# Nanobody design against a TusA family sulfurtransferase

The target was a sulfurtransferase TusA family protein from Ursidibacter, possibly a single domain of it.

Target sequence: MDYQLDLTAYSCPLPLLITKRAIQQLNKGDCLLLKVSPYIIFSDFELLCQQQGDLSITQKANNKYEWLINKN

Starting nanobody (both chains numbered sequentially): QVQLQESGGGLVQAGSSLRLACAATGSTSGILVMGWYRQAPGKQRGMVAIIDTGGNPNYADSVKGRFTISRDNAKNTVYLQMNSLKPEDTATYYCHALTIALRGRRFPAKQYWGQGTQVTVSS

Here is the predicted structure of the unmutated complex.
Amino acid sequence: MDYQLDLTAYSCPLPLLITKRAIQQLNKGDCLLLKVSPYIIFSDFELLCQQQGDLSITQKANNKYEWLINKN
Amino acid sequence: QVQLQESGGGLVQAGSSLRLACAATGSTSGILVMGWYRQAPGKQRGMVAIIDTGGNPNYADSVKGRFTISRDNAKNTVYLQMNSLKPEDTATYYCHALTIALRGRRFPAKQYWGQGTQVTVSS
């Protein structure tokens, strides 16, 4: 994995705002691992990635609290 | 490091207004958001209002329509205009700043807090 961002110490709306800043620094081919709390809503991050057009996000099969963002 | 200097606060009657200010000094280039949290005795500290560098605010539901956050980017200062104050707004108000920067393969974030200013709203 290229980068990590641990969001587990922050409450709404900080996790989404932090992620929005971090994805602006990604280059094509980069991967960002998010570590999330159970309270954080995946669809909000899905929407964030869709609005950028060149990002995809998935939940890891072996850990639903680890999400991967890939910059295509 | 970021240092936060708060001003404002005080004792007012219900329905009155107050304006808080908070200036950030030190290593301010990494600030993502600034704003205000509050804590009443026996309660957890909760977000009141935050604003990002682009001027986009976020408010707690309990203050929407009554409180307005704004910032002066040149001075790294945020203001909280508190209108139509209610006794339930009584709390210690803490200035908050969050920084984020890329370091190696990580995005470390740090939170900074002011010393707090008391707002007391009497009925």

All structures and outcomes below were computed rather than measured, and real binding may differ.

## Step 1: Ile31 to Gln

With Ile31 changed to Gln in the binder's CDR1, binding was expected to decrease relative to the reference, the best design so far and here the starting nanobody. Ile31 had only grazed the target's Arg21, yet the variant could not be placed reliably. So slight a contact did not explain the loss, and the edit was dropped.

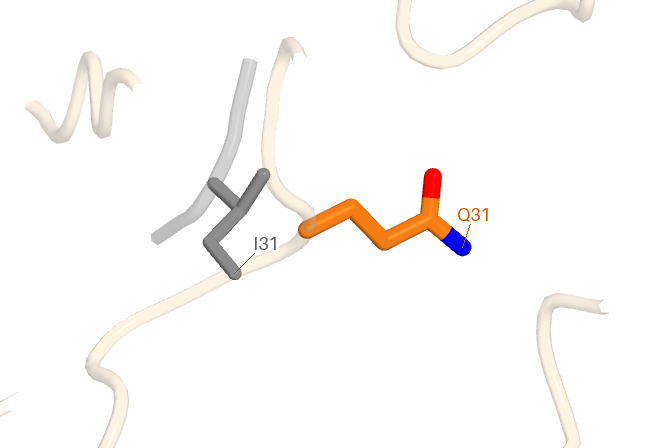
Ile31 to Gln laid onto the earlier pose, with the old side chain gray and the new one orange; target residues, blue in these close-ups, are too distant to appear. Here and below, any dashes link polar atoms that lie close in one sampled model; only those that persist from model to model count as bonds in the text.

## Step 2: Val33 to Phe, Arg106 to Gln, Phe107 to Tyr

Relative to the reference, these edits were predicted to strongly disfavor complex formation. No dependable pose emerged, and none was kept. Val33 in CDR1 had lightly touched the target's Leu14 and Leu17, and Arg106 in CDR3 its Tyr3 and Gln4. Phe107 had nestled among the target's Tyr3, Ala22, Gln25 and Leu32, hydrogen-bonding backbone to backbone with Gln4. A hydroxyl in that largely nonpolar site, or a bulky ring at 33, may have fitted poorly, but neither was tested alone.

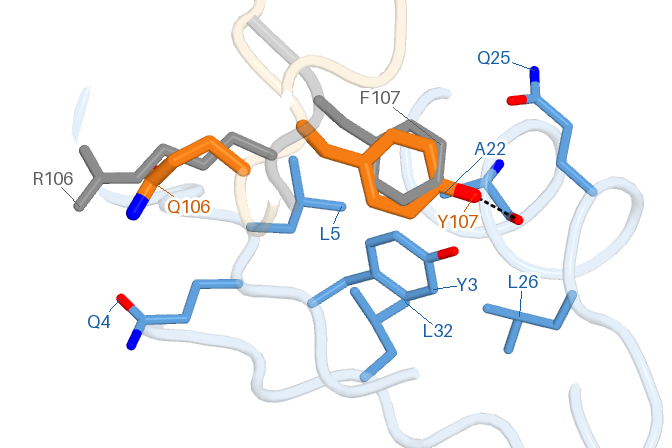
Phe107 to Tyr and Arg106 to Gln, with target residues including Tyr3, Gln4, Ala22, Gln25 and Leu32.

## Step 3: Ser29 to Glu

Changing Ser29 to Glu had essentially no effect on predicted binding. Neither side chain at this CDR1 position made a lasting contact with the target, so the added charge apparently had no partner. Ser29 stayed.

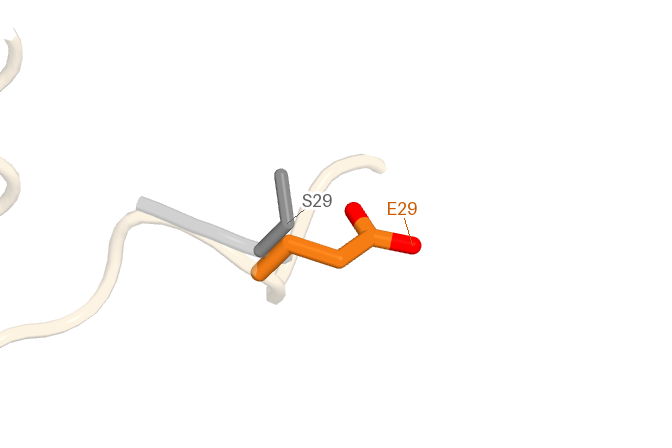
Ser29 to Glu, with no target residue near enough to draw.

## Step 4: Leu98 to Trp

Predicted affinity after changing Leu98 to Trp turned out lower. Leu98, in CDR3, had rested against the target's loop residue Tyr10 and helix residue Ile18, whereas the variant's placement was uncertain. The large, rigid indole may have been too much for a space that suited an aliphatic chain. The edit was discarded.

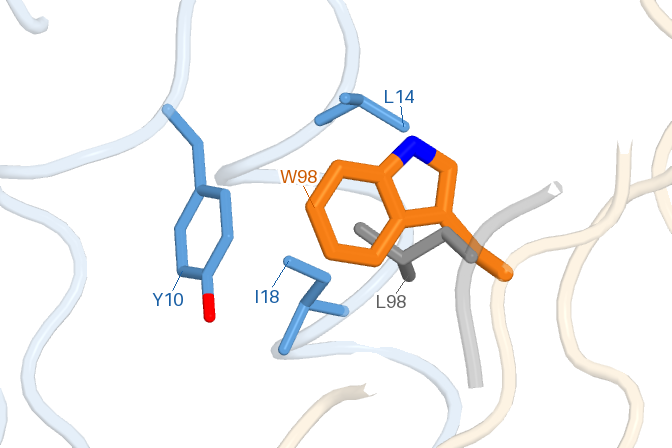
Leu98 to Trp beside target Tyr10, Leu14 and Ile18.

## Step 5: Leu102 to Ile, Ala109 to Gly

With both CDR3 edits, the modelled interaction lost strength against the reference. The binder adopted a different pose. Ile102 kept leucine's contact with the target's Tyr3 and added Met1. Ala109 had leaned on the target's Tyr10 and hydrogen-bonded to it through the binder's backbone, but Gly109 merely brushed Gln4 and Asp6. Losing that hold on Tyr10 was a plausible cause, though not isolated. Neither edit was kept.

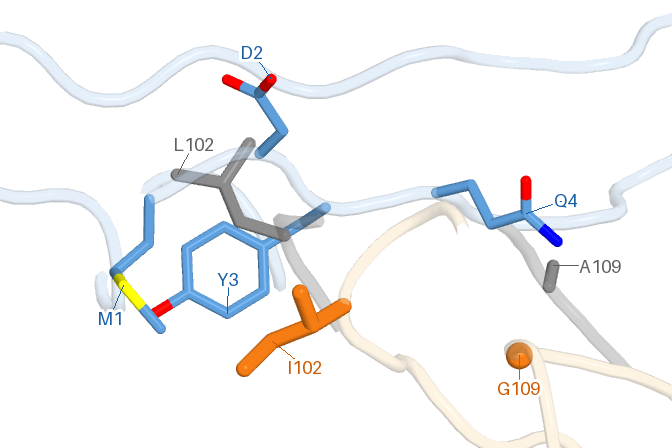
Leu102 to Ile and Ala109 to Gly near target Met1, Asp2, Tyr3 and Gln4, with the old binder laid onto the new pose.

## Step 6: Arg106 to Ser

With Arg106 changed to Ser, binding was expected to stay level with the reference. Both residues only skimmed the target's Tyr3 and Gln4, suggesting that the long, charged side chain contributed little. The reference was unchanged.

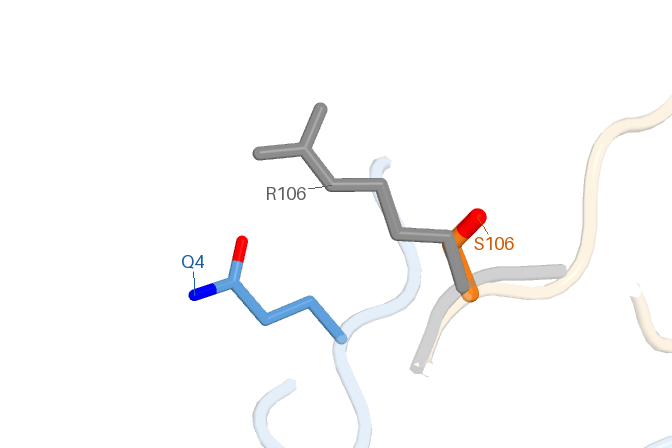
Arg106 to Ser next to target Gln4.

## Step 7: Val33 to Leu, Leu102 to Trp, Gln111 to Val

Together these edits were predicted to weigh heavily against complex formation. The model found no convincing arrangement, and all were dropped. Val33 had been marginal, while Leu102 had lain against the target's Tyr3 and Gln111, also in CDR3, against its Tyr10. Crowding by Trp102 or the shorter reach of Val111 could have mattered, but no single edit could be blamed.

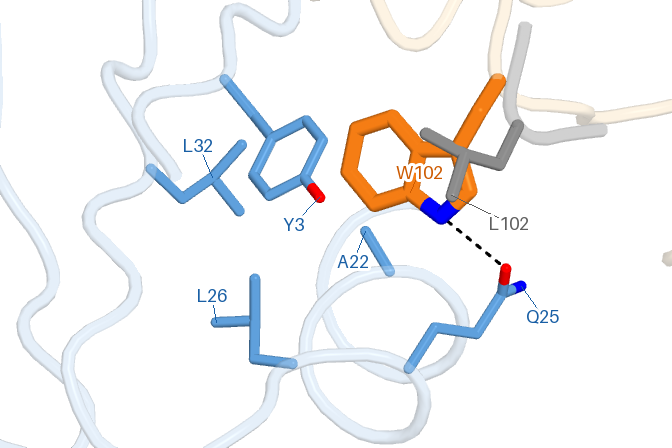
Leu102 to Trp, with target Tyr3, Ala22, Gln25, Leu26 and Leu32.

## Step 8: Leu32 to Tyr, Thr53 to Asp

This pair of binder edits was favorable for predicted binding and became the reference. The binder's Leu32, in CDR1, had contacted Leu17, Ile18 and Arg21 on the target's helix. Tyr32 kept Leu17 and Arg21 and added a hydrogen bond to the Leu17 backbone. In CDR2, Thr53 had scarcely reached Arg21, whereas the negatively charged Asp53 formed a salt bridge with it. The binder's His96 and Leu98 also gained contact with the target's Leu14. Both new polar interactions plausibly helped, although their shares could not be separated.

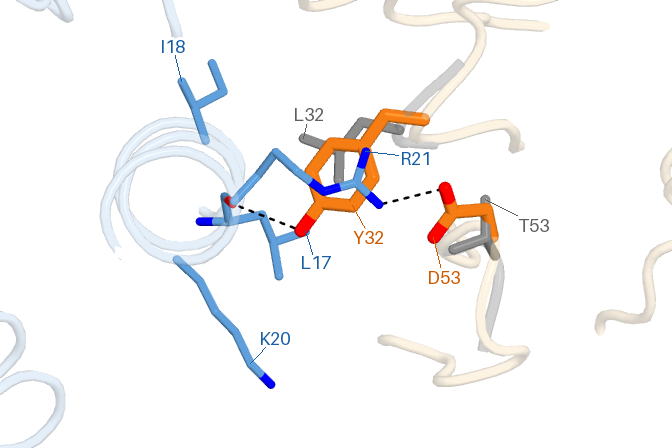
Leu32 to Tyr and Thr53 to Asp, with target Leu17, Ile18, Lys20 and Arg21.

## Step 9: Ala109 to Thr

Computed affinity after changing Ala109 to Thr came out higher, and the edit was carried forward. Alanine had offered the target's Tyr10 a methyl group and a backbone hydrogen bond. Threonine also lay against Tyr10 and hydrogen-bonded to it, now with a side chain carrying both a methyl and a hydroxyl. That mix may have suited the tyrosine better, even though the binder's Ile100 lost contact with the target's Ile18.

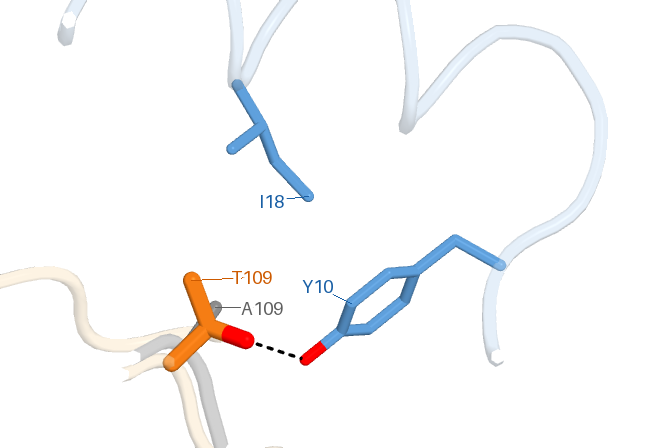
Ala109 to Thr beside target Tyr10 and Ile18.

## Step 10: Val33 to Leu, Leu98 to Met, Pro108 to Leu

The modelled interaction of this variant gained strength over the reference, and all three edits were adopted. The longer Leu33 settled against the target's Leu17, which valine had only brushed. Flexible Met98 kept the target's Tyr10 and Ile18 but gave up Leu14. Position 108 in CDR3 had no persistent target contact before or after, and the binder's Asn58 left the target's Pro13. Closer hydrophobic packing at 33 was one possible reason for the gain. Its presence here also suggested that Leu33 alone had not caused the loss in step 7.

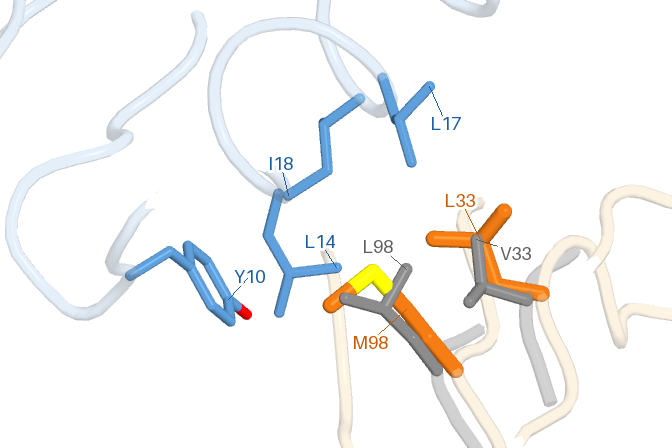
Leu98 to Met and Val33 to Leu, with target Tyr10, Leu14, Leu17 and Ile18.

## Step 11: Gly104 to Ala, Phe107 to Gly

With these CDR3 edits, binding was expected to fall below that of the reference. Ala104 lost glycine's faint touch on the target's Tyr3. Gly107 preserved the backbone bond to the target's Gln4 but gave up the ring's contacts with Tyr3, Leu5, Ala22, Gln25 and Leu32.

Farther away, the binder's Tyr32 lost its hold on Leu17 and Asp53 its salt bridge. Contacts gained by Asn58 with the target's Pro13, and by Ile100 with its Ile18 and Gln25, evidently did not compensate. Removing the ring probably loosened the whole interface, though that edit was not isolated. Both were rejected.

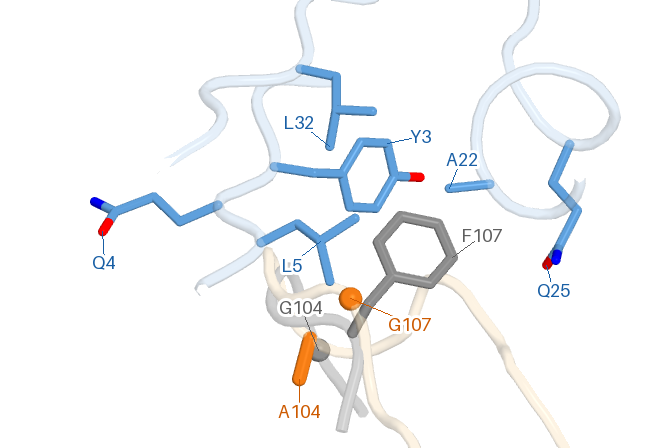
Phe107 to Gly and Gly104 to Ala, with target Tyr3, Gln4, Leu5, Ala22, Gln25 and Leu32.

## Step 12: Leu33 to Ile, Arg105 to Ser

Relative to the reference, these edits seemed to leave predicted complex formation unaffected. Ile33 traded the target's Leu17 for Leu14, one hydrophobic contact for another. Ser105, in CDR3, lost arginine's contact with the target's Met1 but kept the backbone bond to Gln4, while the binder's Asn58 regained Pro13. The reference stood.

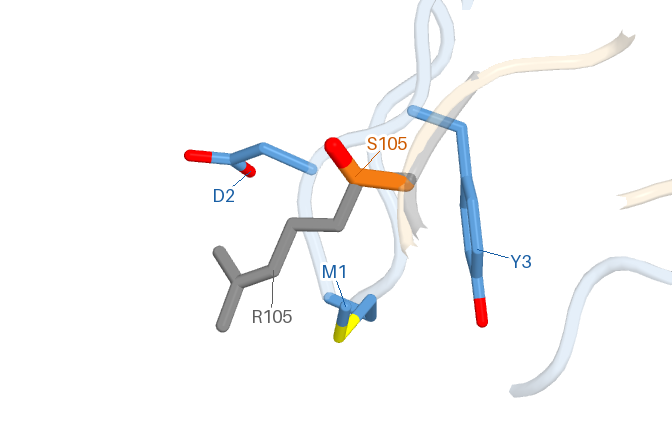
Arg105 to Ser near target Met1, Asp2 and Tyr3.

## Step 13: Tyr32 to Leu, Gly104 to Trp, Thr109 to Trp

This combination was highly unfavorable for predicted binding. It produced no trustworthy pose and was discarded. The edits removed the binder's Tyr32 and Thr109, hydrogen-bond partners of the target's Leu17 and Tyr10, and put a large ring where Gly104 had skirted Tyr3. Since leucine at 32 had supported a pose earlier, crowding by one or both tryptophans was a reasonable suspicion.

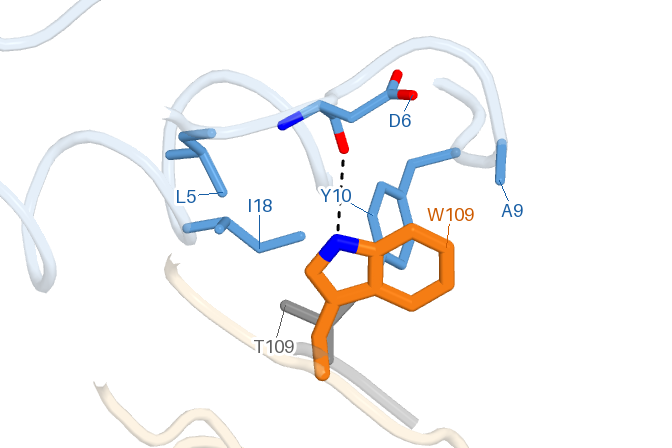
Thr109 to Trp, with target Leu5, Asp6, Ala9, Tyr10 and Ile18.

## Step 14: Arg105 to Ser

Predicted affinity after changing only Arg105 to Ser was about the same. The contact with the target's Met1 again disappeared while the bond to its Gln4 survived. This suggested that the position worked through its backbone, which serine supplied equally well. Arg105 remained.

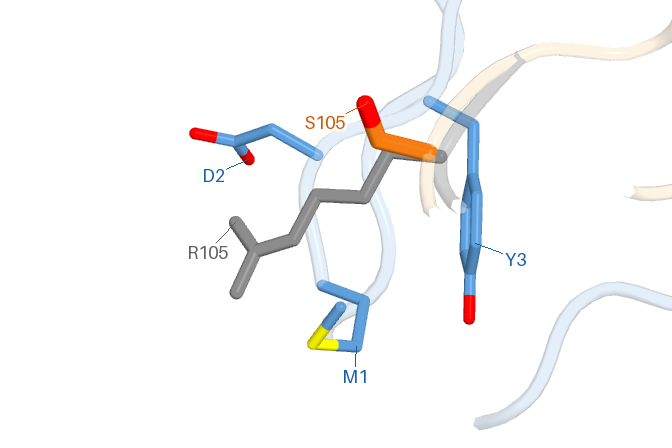
Arg105 to Ser alongside target Met1, Asp2 and Tyr3.

## Step 15: Arg105 to Ser, Lys110 to Ser

This variant's modelled interaction kept roughly the strength of the reference. Ser105 behaved as before, and Ser110 in CDR3, like the lysine, just grazed the target's Tyr10. The binder's Met98 lost its Tyr10 contact at no evident cost. Neither positive charge appeared necessary, but the edits were not adopted.

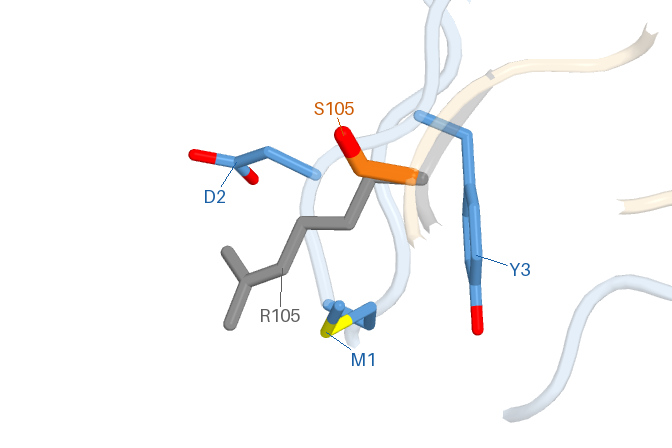
Arg105 to Ser, shown with target Met1, Asp2 and Tyr3.

## Step 16: Arg106 to Thr

With Arg106 changed to Thr, binding was expected to remain about level. In this reference, Arg106 hydrogen-bonded to the target's Gln4, which the shorter threonine hardly reached. The bond seemed to be worth little, perhaps because water could replace it. The reference was retained.

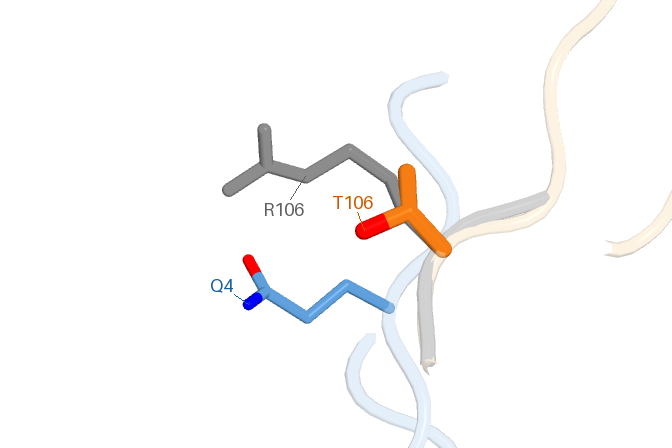
Arg106 to Thr next to target Gln4.

## Step 17: Ile100 to Phe, Arg105 to Ser

These CDR3 edits were predicted to leave complex formation much as it was. Ile100 had lain against the target's Arg21, and Phe100 extended that contact to Ile18 and Ala22. Ser105 exchanged the target's Met1 for Tyr3 and kept the Gln4 backbone bond. The ring was accommodated, but its wider contact brought no clear gain, and neither edit was kept.

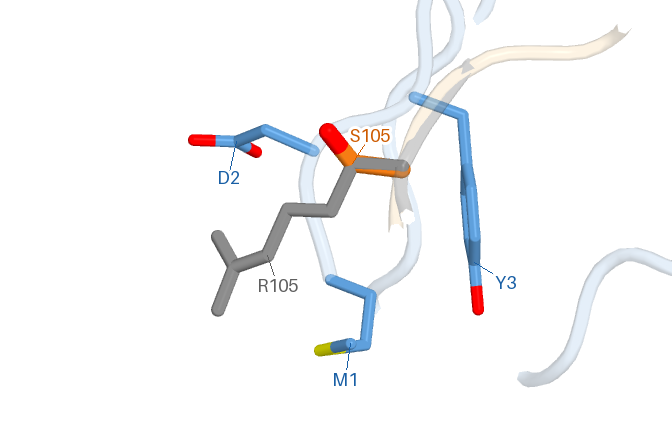
Arg105 to Ser with nearby target Met1, Asp2 and Tyr3.

## The best design

The best design was the reference from step 10, carrying Leu32 to Tyr, Val33 to Leu, Thr53 to Asp, Leu98 to Met, Pro108 to Leu and Ala109 to Thr. It was predicted to bind far better than the start, with a confidently modelled interface.

Final sequence: QVQLQESGGGLVQAGSSLRLACAATGSTSGIYLMGWYRQAPGKQRGMVAIIDDGGNPNYADSVKGRFTISRDNAKNTVYLQMNSLKPEDTATYYCHAMTIALRGRRFLTKQYWGQGTQVTVSS

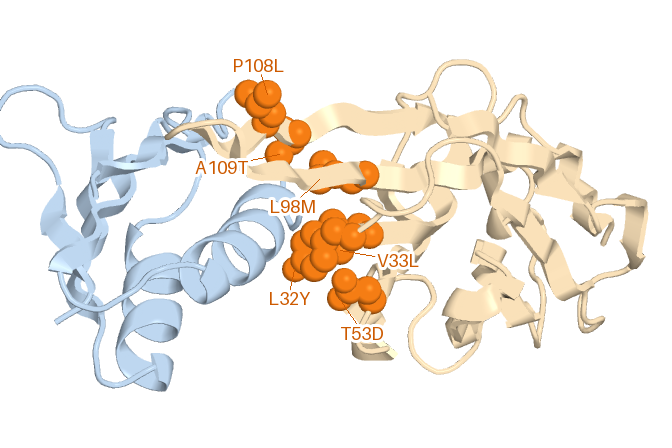
The whole final complex, with the target pale blue, the binder pale orange and side chains that differ from the start as orange spheres.

## What the predictions favored

Along the target's helix, the predictions favored the binder's Tyr32 hydrogen-bonding to the Leu17 backbone, together with acidic Asp53 opposite Arg21. Medium-sized nonpolar side chains suited binder positions 33 (Leu or Ile) and 98 (Met or Leu), while 100 accepted Ile or Phe.

At the target's first strand, they favored Phe107 filling the site between strand and helix, Leu102 against Tyr3, and backbone bonds from binder positions 105 and 107 to Gln4. Side chains at 105, 106 and 110 mattered little. In the target's loops, Tyr10 was best served by a small hydrogen-bonding residue, Thr109, with Gln111 alongside, and Pro13 was covered by the binder's Met47 and Ile50.

The predictions argued against Gln at binder position 31 and Trp at 98. Less certainly, since these came only in combinations, they discouraged Phe at 33, Trp at 102, 104 or 109, Gly at 109, and replacing Phe107 with Gly or Tyr.